Engineer: A lone tyrosine sits on a loop in this site, beside a helix rich in leucines. The target is an HTH crp-type domain-containing protein from unclassified Candidatus Saccharibacteria, possibly just one domain of it.

Target: MEALQKFLNKYTYHSFKKGETILLKGERPDAVHVIESGLVKTYGITVDRCERLVSIDCKHEDFPIGFTLGLTQKAQYFHEAFTSCMVRMVPRADYADYLNQNAESMYARQVRVTSLLLSTLSRVEALEQPTAGGKIAHTLLYMASRVGVVLRPYNTQLKIAITQQEIANALGISRETTNTELKKLERMNLVSHSRKSYILQLDELRAYVNSWS

Starting minibinder, 92 residues: STAVLEVFLDLIFQLLGVDDKEKVEKEAKKEYKKNGFDYTLKTLRDEKNNQEFFEFLKFLVNKFFKDKPEEKKQIVFQAISMLLEEIKKRKR

Predicted structure:
């Protein structure tokens, strides 16, 4: 954690505003992108010209992962600022050398493994839901783990700053379907709407998605 | 359902790269159905199913990415193995 931040401090950073493209699909990155602050959305475009979310990446996670690992030369997906963010630009060779250090790089290696596990397993769980409502519920829980703010004092509710369109994009479904299904979840008191945010009843929402399996 | 296959294919595409994602995905789904596979997270908790799916994913990588160096494919196989092992450990 501290060792990774000291390493990153040696490199230039770029700032991005919410919605700004960081890397286009097919673009050859100049460097490994390491998130210093904010959130980055990785997504693809379906044949129907809808977004399909791959991951929401946070502080100290890097992208594109295939490029970082030395497996590809081009970004395979779009990378976009999901919030205002700062990204460190680390030459691939320098980052590879850092990651080969023992105890000093353990945190960075652990962050990458955790990110991969969380995004992959969460996506499978969401896609296995039999209904659009279940898919939306699982997607909200995934997003809550990345962007959510727990509401005190009881920690039973979590607020996420997300719009209906952003939820629809993550799943590659219409805003109309998303709105319909979100209203169903609201009637069940599993979520509530507030301007550009949703408040989740965490335990109840988890129980709801598990009732389908 | 092909949901599990689709997610693991996206992981493979992200790591190895692909020029025509839709074509490879379509052909991979065809092979999947031809073998009669229909895995879910629940059924992948079973050791035999888990191993069969792993071997199938390795078959797909070798079929569609045969020009990639073996050492690079082994990195992908390790990532797949790690994820499949985690699925076996999950209770739900």
């Amino acid at each position: 954690m501290e060792a990774l931040q000291k390493f990153l401090n040696k490199y230039t950073y770029h700032s991005f505003k919410k919605g700004e493209t960081i890397l286009l699909k097919g673009e050859r990155p100049d460097a490994v992108h390491v998130i210093e602050s904010g959130l980055v959305k990785t997504y693809g475009i379906t044949v129907d010209r809808c977004e399909r979310l791959v991951s929401i990446d946070c502080k100290h996670e890097d992208f594109p992962i295939g490029f970082t690992l030395g497996l590809t030369q081009k970004a395979q997906y779009f990378h976009e600022a999901f919030t205002s963010c700062m990204v460190r630009m680390v030459p691939r060779a320098d980052y590879a050398d850092y990651l080969n250090q023992n105890a000093e790089s353990m945190y960075a290696r652990q962050v990458r493994v955790t990110s991969l596990l969380l995004s992959t397993l969460s996506r499978v769980e969401a896609l296995e839901q039999p209904t659009a409502g279940g898919k939306i519920a699982h997607t909200l829980l995934y997003m809550a783990s990345r962007v959510g703010v727990v509401l005190r004092p009881y920690n039973t509710q979590l607020k996420i700053a997300i719009t209906q369109q952003e939820i629809a994009n993550a799943l590659g479904i219409s805003r109309e379907t998303t709105n319909t299904e979100l209203k169903k979840l609201e009637r069940m008191n599993l979520v509530s709407h507030s301007r550009k945010s949703y408040i989740l009843q965490l335990d109840e929402l988890r129980a709801y998605v598990n009732s389908w399996s | 359902s092909t949901a599990v296959l689709e997610v693991f294919l996206d992981l493979i595409f992200q790591l190895l790269g692909v020029d025509d994602k839709e074509k490879v995905e379509k052909e991979a789904k065809k092979e999947y159905k031809k073998n009669g596979f229909d895995y879910t997270l629940k059924t992948l908790r079973d050791e035999k199913n888990n191993q069969e799916f792993f071997e199938f994913l390795k078959f797909l990588v070798n079929k569609f990415f045969k020009d990639k160096p073996e050492e690079k494919k082994q990195i992908v196989f390790q990532a797949i193995s790690m994820l499949l092992e985690e699925i076996k450990k999950r209770k739900r």

Analyst: That tyrosine is the target's Tyr77. Every structure and outcome here is computed, and none is measured. In the starting design, binder helix 1 runs from the target's Leu127 to Tyr77, while helix 5 lies against its Leu71, Leu117 and Leu121.

Engineer: Take L16W+L41W. The binder's Leu16 grazes target Leu71 and Thr72. Its Leu41, in helix 3, rests on Val124, Glu125 and Glu128, with a backbone hydrogen bond to Glu128. Is predicted binding stronger or weaker?

Analyst: Far weaker. The model cannot place this binder reliably, so there are no new contacts to read. Tryptophan may be too bulky at either position, but the pair doesn't say which.

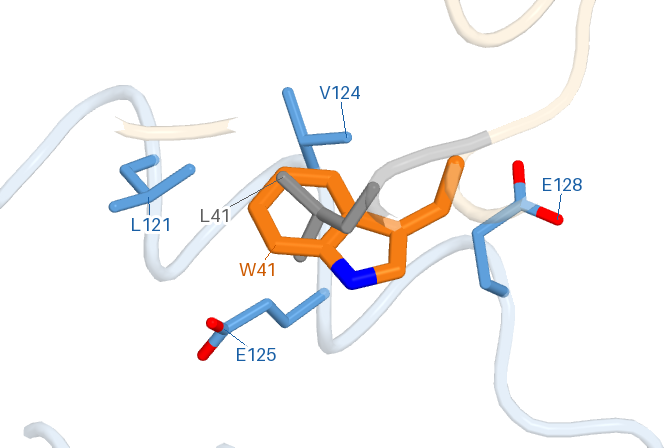
L41W near target Leu121, Val124, Glu125 and Glu128, with the old side chain gray, the new one orange and target residues blue. Only one of the repeated predictions is pictured each time, with dashes for its possible hydrogen bonds; only those that persist from model to model count as bonds in the text.

Engineer: How is modelled binding affected by L16F+R90Y? Binder Leu16 again has only that light touch, while loop residue Arg90 lies on target Leu121 and forms a salt bridge with Glu125.

Analyst: It isn't, really, in the prediction. Phe16 settles against Leu71, and Tyr90 packs and hydrogen-bonds with Glu125. Those contacts may offset the lost salt bridge. The starting design remains the running best.

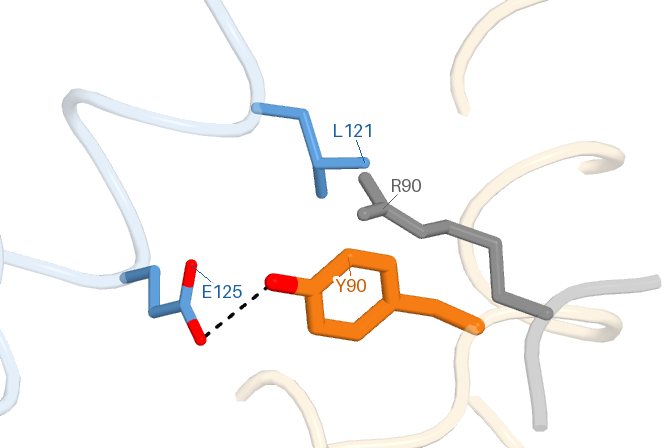
R90Y beside target Leu121 and Glu125.

Engineer: Rank V4Q+V76F against the running best. Binder Val4, in helix 1, brushes target Val124 and Glu128, and Val76, in helix 5, brushes Leu71.

Analyst: Their predicted binding looks equivalent. Gln4 stays at the fringe and Phe76 finds no lasting partner, so both positions seem peripheral.

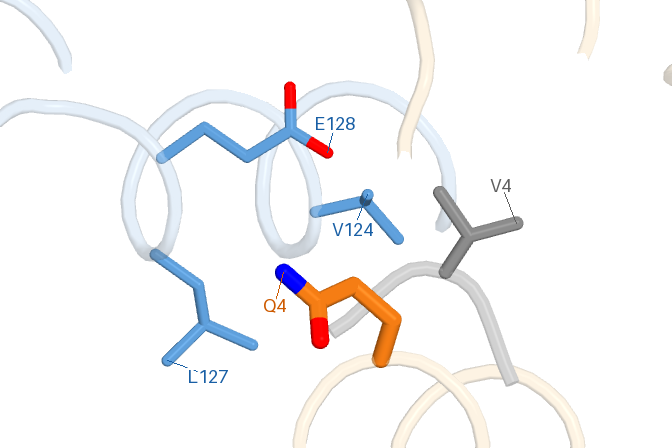
V4Q near target Val124, Leu127 and Glu128.

Engineer: Binder Lys21, in helix 2, hardly reaches target Tyr77. Where does K21Q land relative to the running best?

Analyst: Far above it in predicted binding. Gln21 hydrogen-bonds to the target's Lys25 and the backbone of Gln76, and lies against Tyr77. A neutral amide can both donate and accept hydrogen bonds, and it probably also relieves repulsion between the two lysines. This candidate becomes the running best.

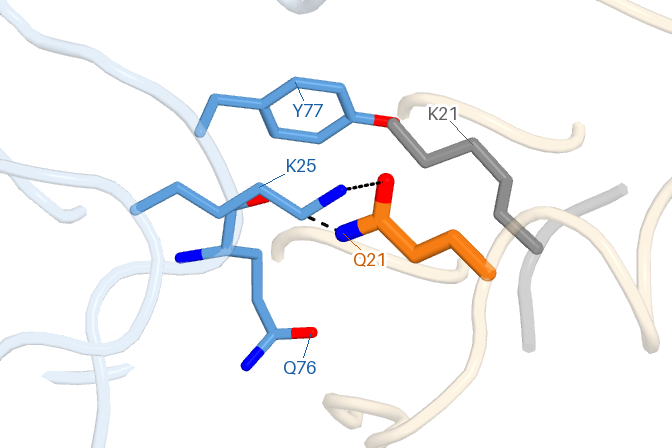
K21Q with target Lys25, Gln76 and Tyr77.

Engineer: Binder Gln14, in helix 1, sits against target Ile65 and Tyr77 and makes a backbone-to-backbone hydrogen bond with Gly66. Tell me whether Q14N leaves predicted binding better or worse.

Analyst: Worse, as modelled. Asn14 still meets Ile65 and Tyr77, but the Gly66 bond is absent. Being one carbon shorter, it may fit less well and shift the backbone. Gln14 stays.

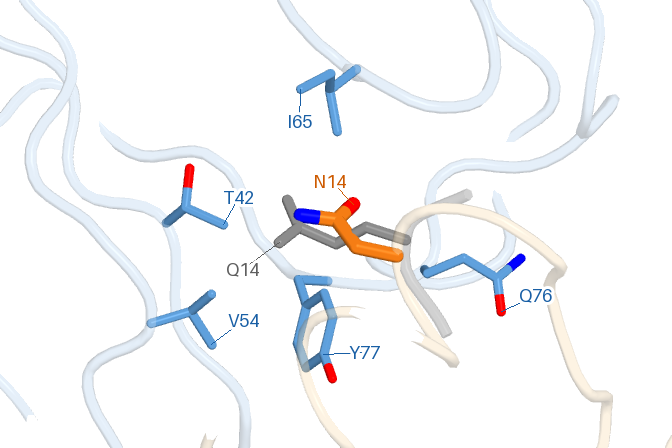
Q14N among target Thr42, Val54, Ile65, Gln76 and Tyr77.

Engineer: Would A3E be expected to disrupt binding? Ala3, early in binder helix 1, rests on target Leu127.

Analyst: No, predicted binding looks undisturbed. Glu3 also rests on Leu127, and this edge of the site presumably leaves its charge exposed to water. The running best is unchanged.

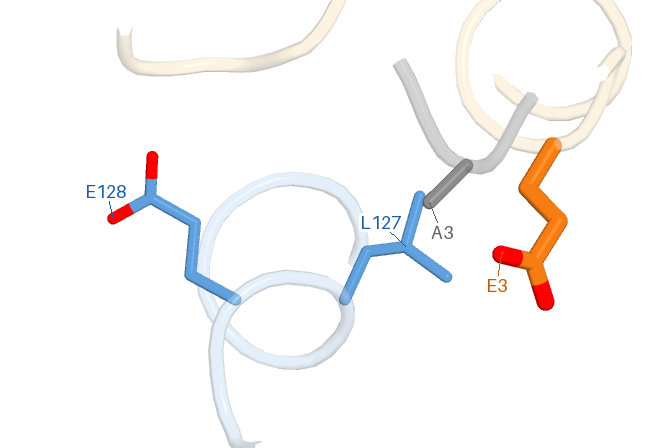
A3E beside target Leu127 and Glu128.

Engineer: In E22K+I75K, binder Glu22 of helix 2 starts against target Val47, and Ile75 of helix 5 against Leu71. Pick the word for its computed binding: stronger or weaker?

Analyst: Weaker, by prediction. Lys22 keeps the Val47 contact, but Lys75 has no stable hold on the target. Losing a hydrophobic partner for Leu71 is a plausible cause, though the charge reversal at 22 could contribute.

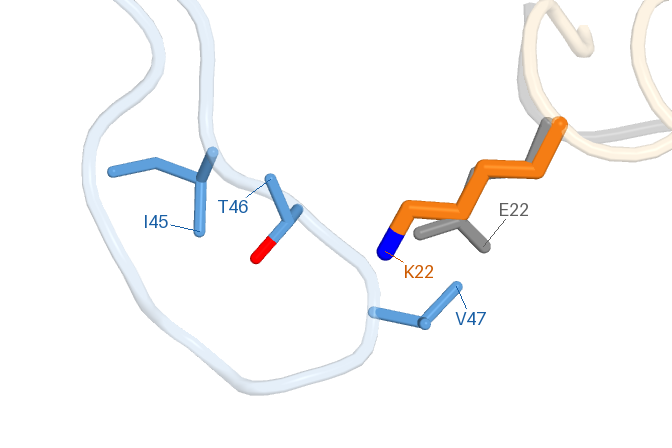
E22K near target Ile45, Thr46 and Val47.

Engineer: How does L11H+Q21Y affect modelled binding? Binder Leu11, in helix 1, just skims target Leu117. Gln21 bonds to Lys25 and the Gln76 backbone and leans on Tyr77.

Analyst: Negatively, with a large predicted drop. Tyr21 lies against Lys25 and Tyr77 but makes neither hydrogen bond. His11 gains packing on Leu117 and Thr120 and bonds to Thr120, yet it puts a polar ring into greasy surroundings. Either could be costly, and extra contacts don't guarantee a better design.

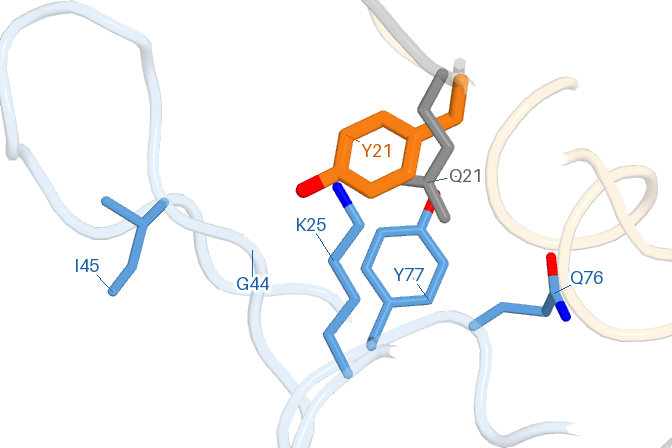
Q21Y with target Lys25, Gly44, Ile45, Gln76 and Tyr77.

Engineer: Rank G17S+K72V against the running best. Binder loop residue Gly17 lightly touches target Thr72 and Gln76, and Lys72, in helix 5, lies along Leu71.

Analyst: The running best is predicted to bind far more strongly. Ser17 remains marginal, and Val72 hardly reaches Leu71. The loop may need backbone angles that favor glycine, or branched valine may sit poorly in the helix. The contacts alone don't explain so large a fall.

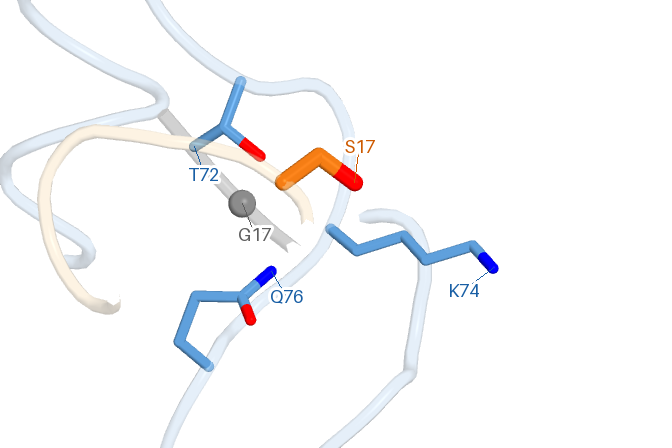
G17S near target Thr72, Lys74 and Gln76.

Engineer: Where does L15M+R90K land? Binder Leu15, in helix 1, packs against target Ile65 and Leu71, and Arg90 against Leu121.

Analyst: On par in predicted binding. Met15 keeps Leu71 but not Ile65, and Lys90 exchanges the Leu121 contact for a salt bridge with Glu125. Both replacements are conservative, which may be why little changes. Neither is kept.

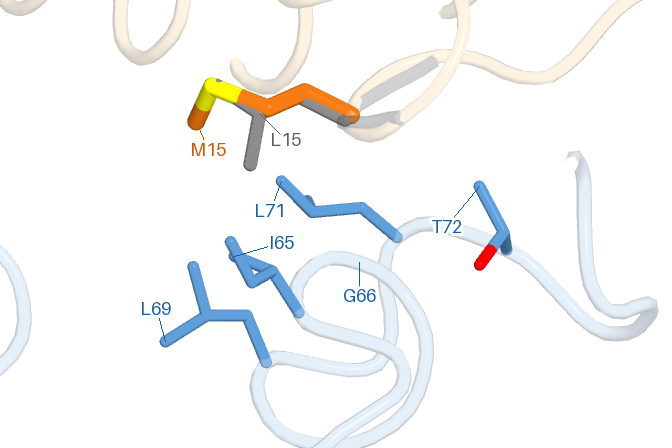
L15M among target Ile65, Gly66, Leu69, Leu71 and Thr72.

Engineer: Tell me whether Q14W+V18Q is predicted to bind better or worse. Binder Gln14 contacts target Ile65, Tyr77 and the Gly66 backbone, while loop residue Val18 bonds through its backbone to Gln76.

Analyst: Much worse, the prediction says. Gln18 retains that bond. Trp14 meets Ile65, Tyr77 and Leu116, but the Gly66 bond disappears, as it does with asparagine. Binder Asp10 also loses its packing and side-chain hydrogen bond with Tyr77, though it gains a backbone one. I suspect the large ring crowds this region, but it isn't tested alone.

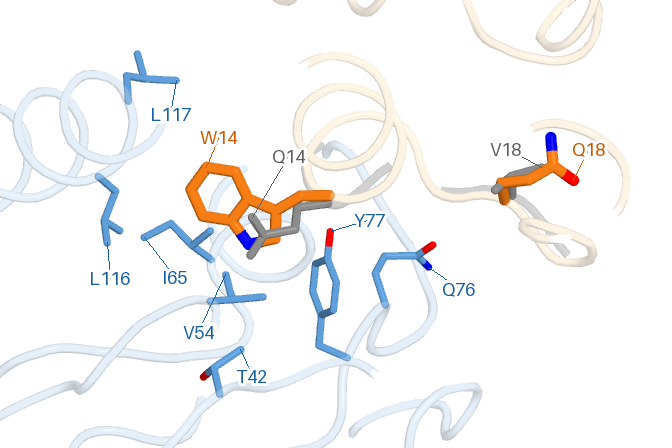
Q14W+V18Q with target Thr42, Val54, Ile65, Gln76, Tyr77, Leu116 and Leu117.

Engineer: Would V4L be expected to disrupt binding? Binder Val4 only grazes target Val124 and Glu128.

Analyst: No, computed binding is about the same. Leu4 reaches Val124, while contacts elsewhere on helix 1 come and go. Like glutamine here, it seems to matter little, so Val4 stays.

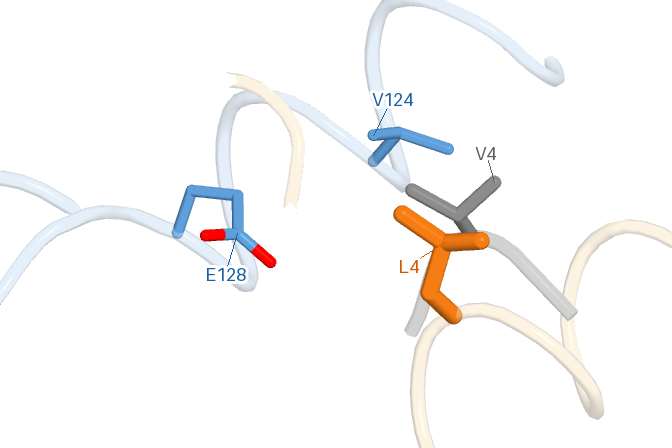
V4L beside target Val124 and Glu128.

Engineer: Is modelled binding stronger or weaker for V18N? Binder Val18 makes its backbone hydrogen bond to target Gln76.

Analyst: Neither; predicted binding is about equal. Asn18 makes the same bond, as Gln18 does, which suggests the main chain does the work here. The running best holds.

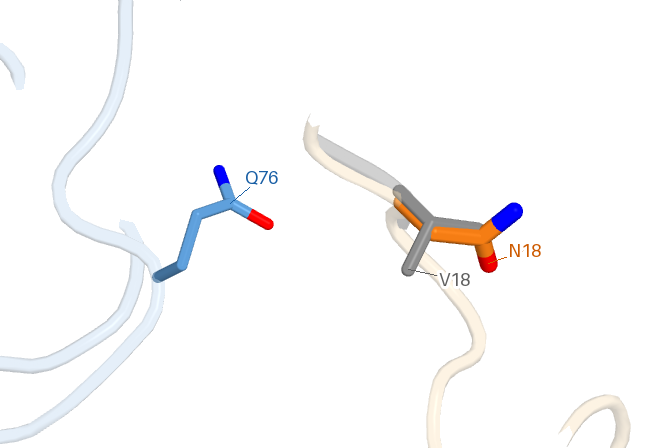
V18N next to target Gln76.

Engineer: How is computed binding affected by A3I+K72N? Binder Ala3 touches target Leu127, and Lys72 touches Leu71.

Analyst: Positively, in the prediction. Ile3 covers Leu127 and extends to Glu128, Asn72 keeps the Leu71 contact that valine largely loses, and binder Gln21 adds a hydrogen bond to Gln76. More hydrophobic surface at 3 may help, as may removing a positive charge near the target's Lys74, but the credit can't be divided. Both replacements join K21Q in the running best.

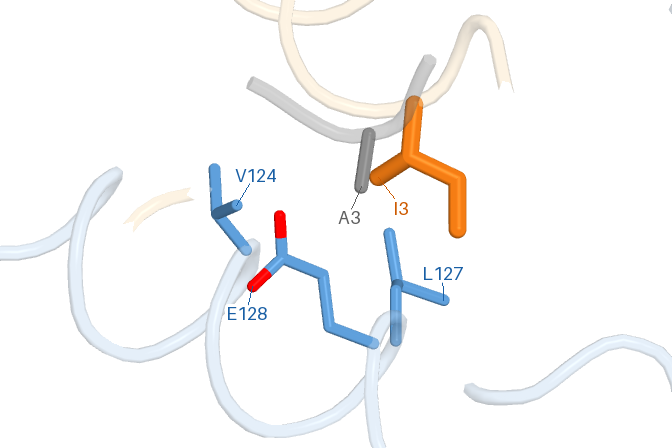
A3I with target Val124, Leu127 and Glu128.

Engineer: Rank L15S+M82F against that running best. Binder Leu15 rests on target Leu71, and Met82, in helix 5, on Thr114 and Leu117.

Analyst: They look equivalent in predicted binding. Ser15 only skims Gly66, Leu71 and Thr72, while Phe82 keeps Thr114 and trades Leu117 for Leu118. Position 15 may be forgiving, or the ring may compensate for it. Neither replacement is carried forward.

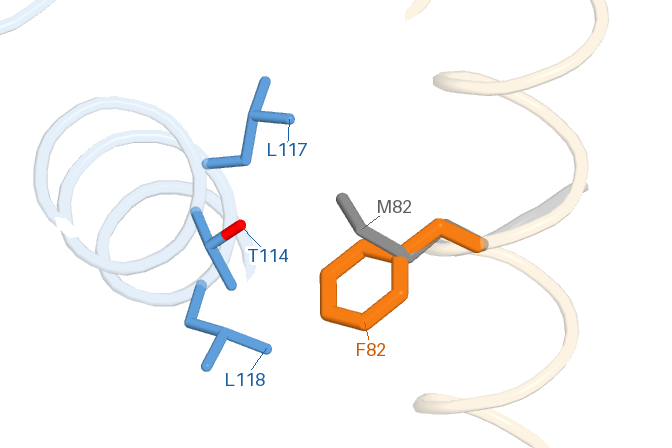
M82F with target Thr114, Leu117 and Leu118.

Engineer: Which design is best overall?

Analyst: The one with A3I+K21Q+K72N. It is predicted to bind far better than the starting design, with a confidently modelled interface.

Final sequence: STIVLEVFLDLIFQLLGVDDQEKVEKEAKKEYKKNGFDYTLKTLRDEKNNQEFFEFLKFLVNKFFKDKPEENKQIVFQAISMLLEEIKKRKR

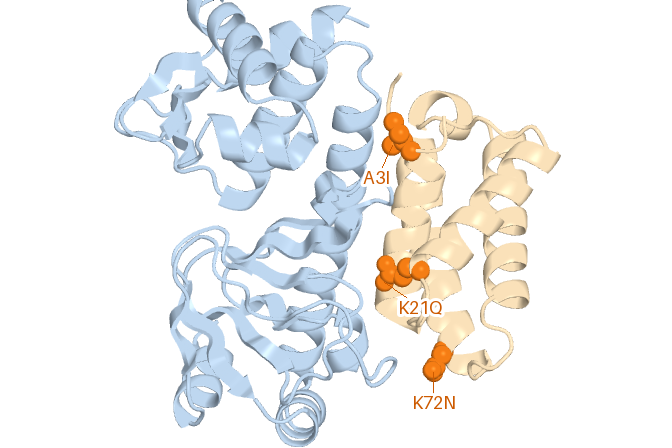
The final complex, with the target pale blue, the binder pale orange and the side chains that differ from the start as orange spheres.

Engineer: So what does this target want from a binder?

Analyst: The predictions favor well-fitted amides around its Tyr77. The clearest evidence is for glutamine at binder position 21, bonding to Lys25 and Gln76, and glutamine at 14, lying against Ile65 and Tyr77. Binder Asp10 bonds to Tyr77 and forms salt bridges with Arg52 and Arg123, though it is never varied.

Along the target's leucine-rich helix, the modelled interface relies on mostly hydrophobic side chains: binder Ile3 on Leu127, Val7 and Leu41 on Val124, and Met82, Leu83 and Ile87 across Leu117, Leu118 and Leu121. Binder Leu15, Asn72 and Ile75 cover the target's Leu71. Positions 4, 15, 18 and 90 appear to allow some variety.

The predictions argue against lysine at 21 and asparagine at 14. They also disfavor L16W+L41W, E22K+I75K, L11H+Q21Y, G17S+K72V and Q14W+V18Q, although the blame within each pair stays uncertain.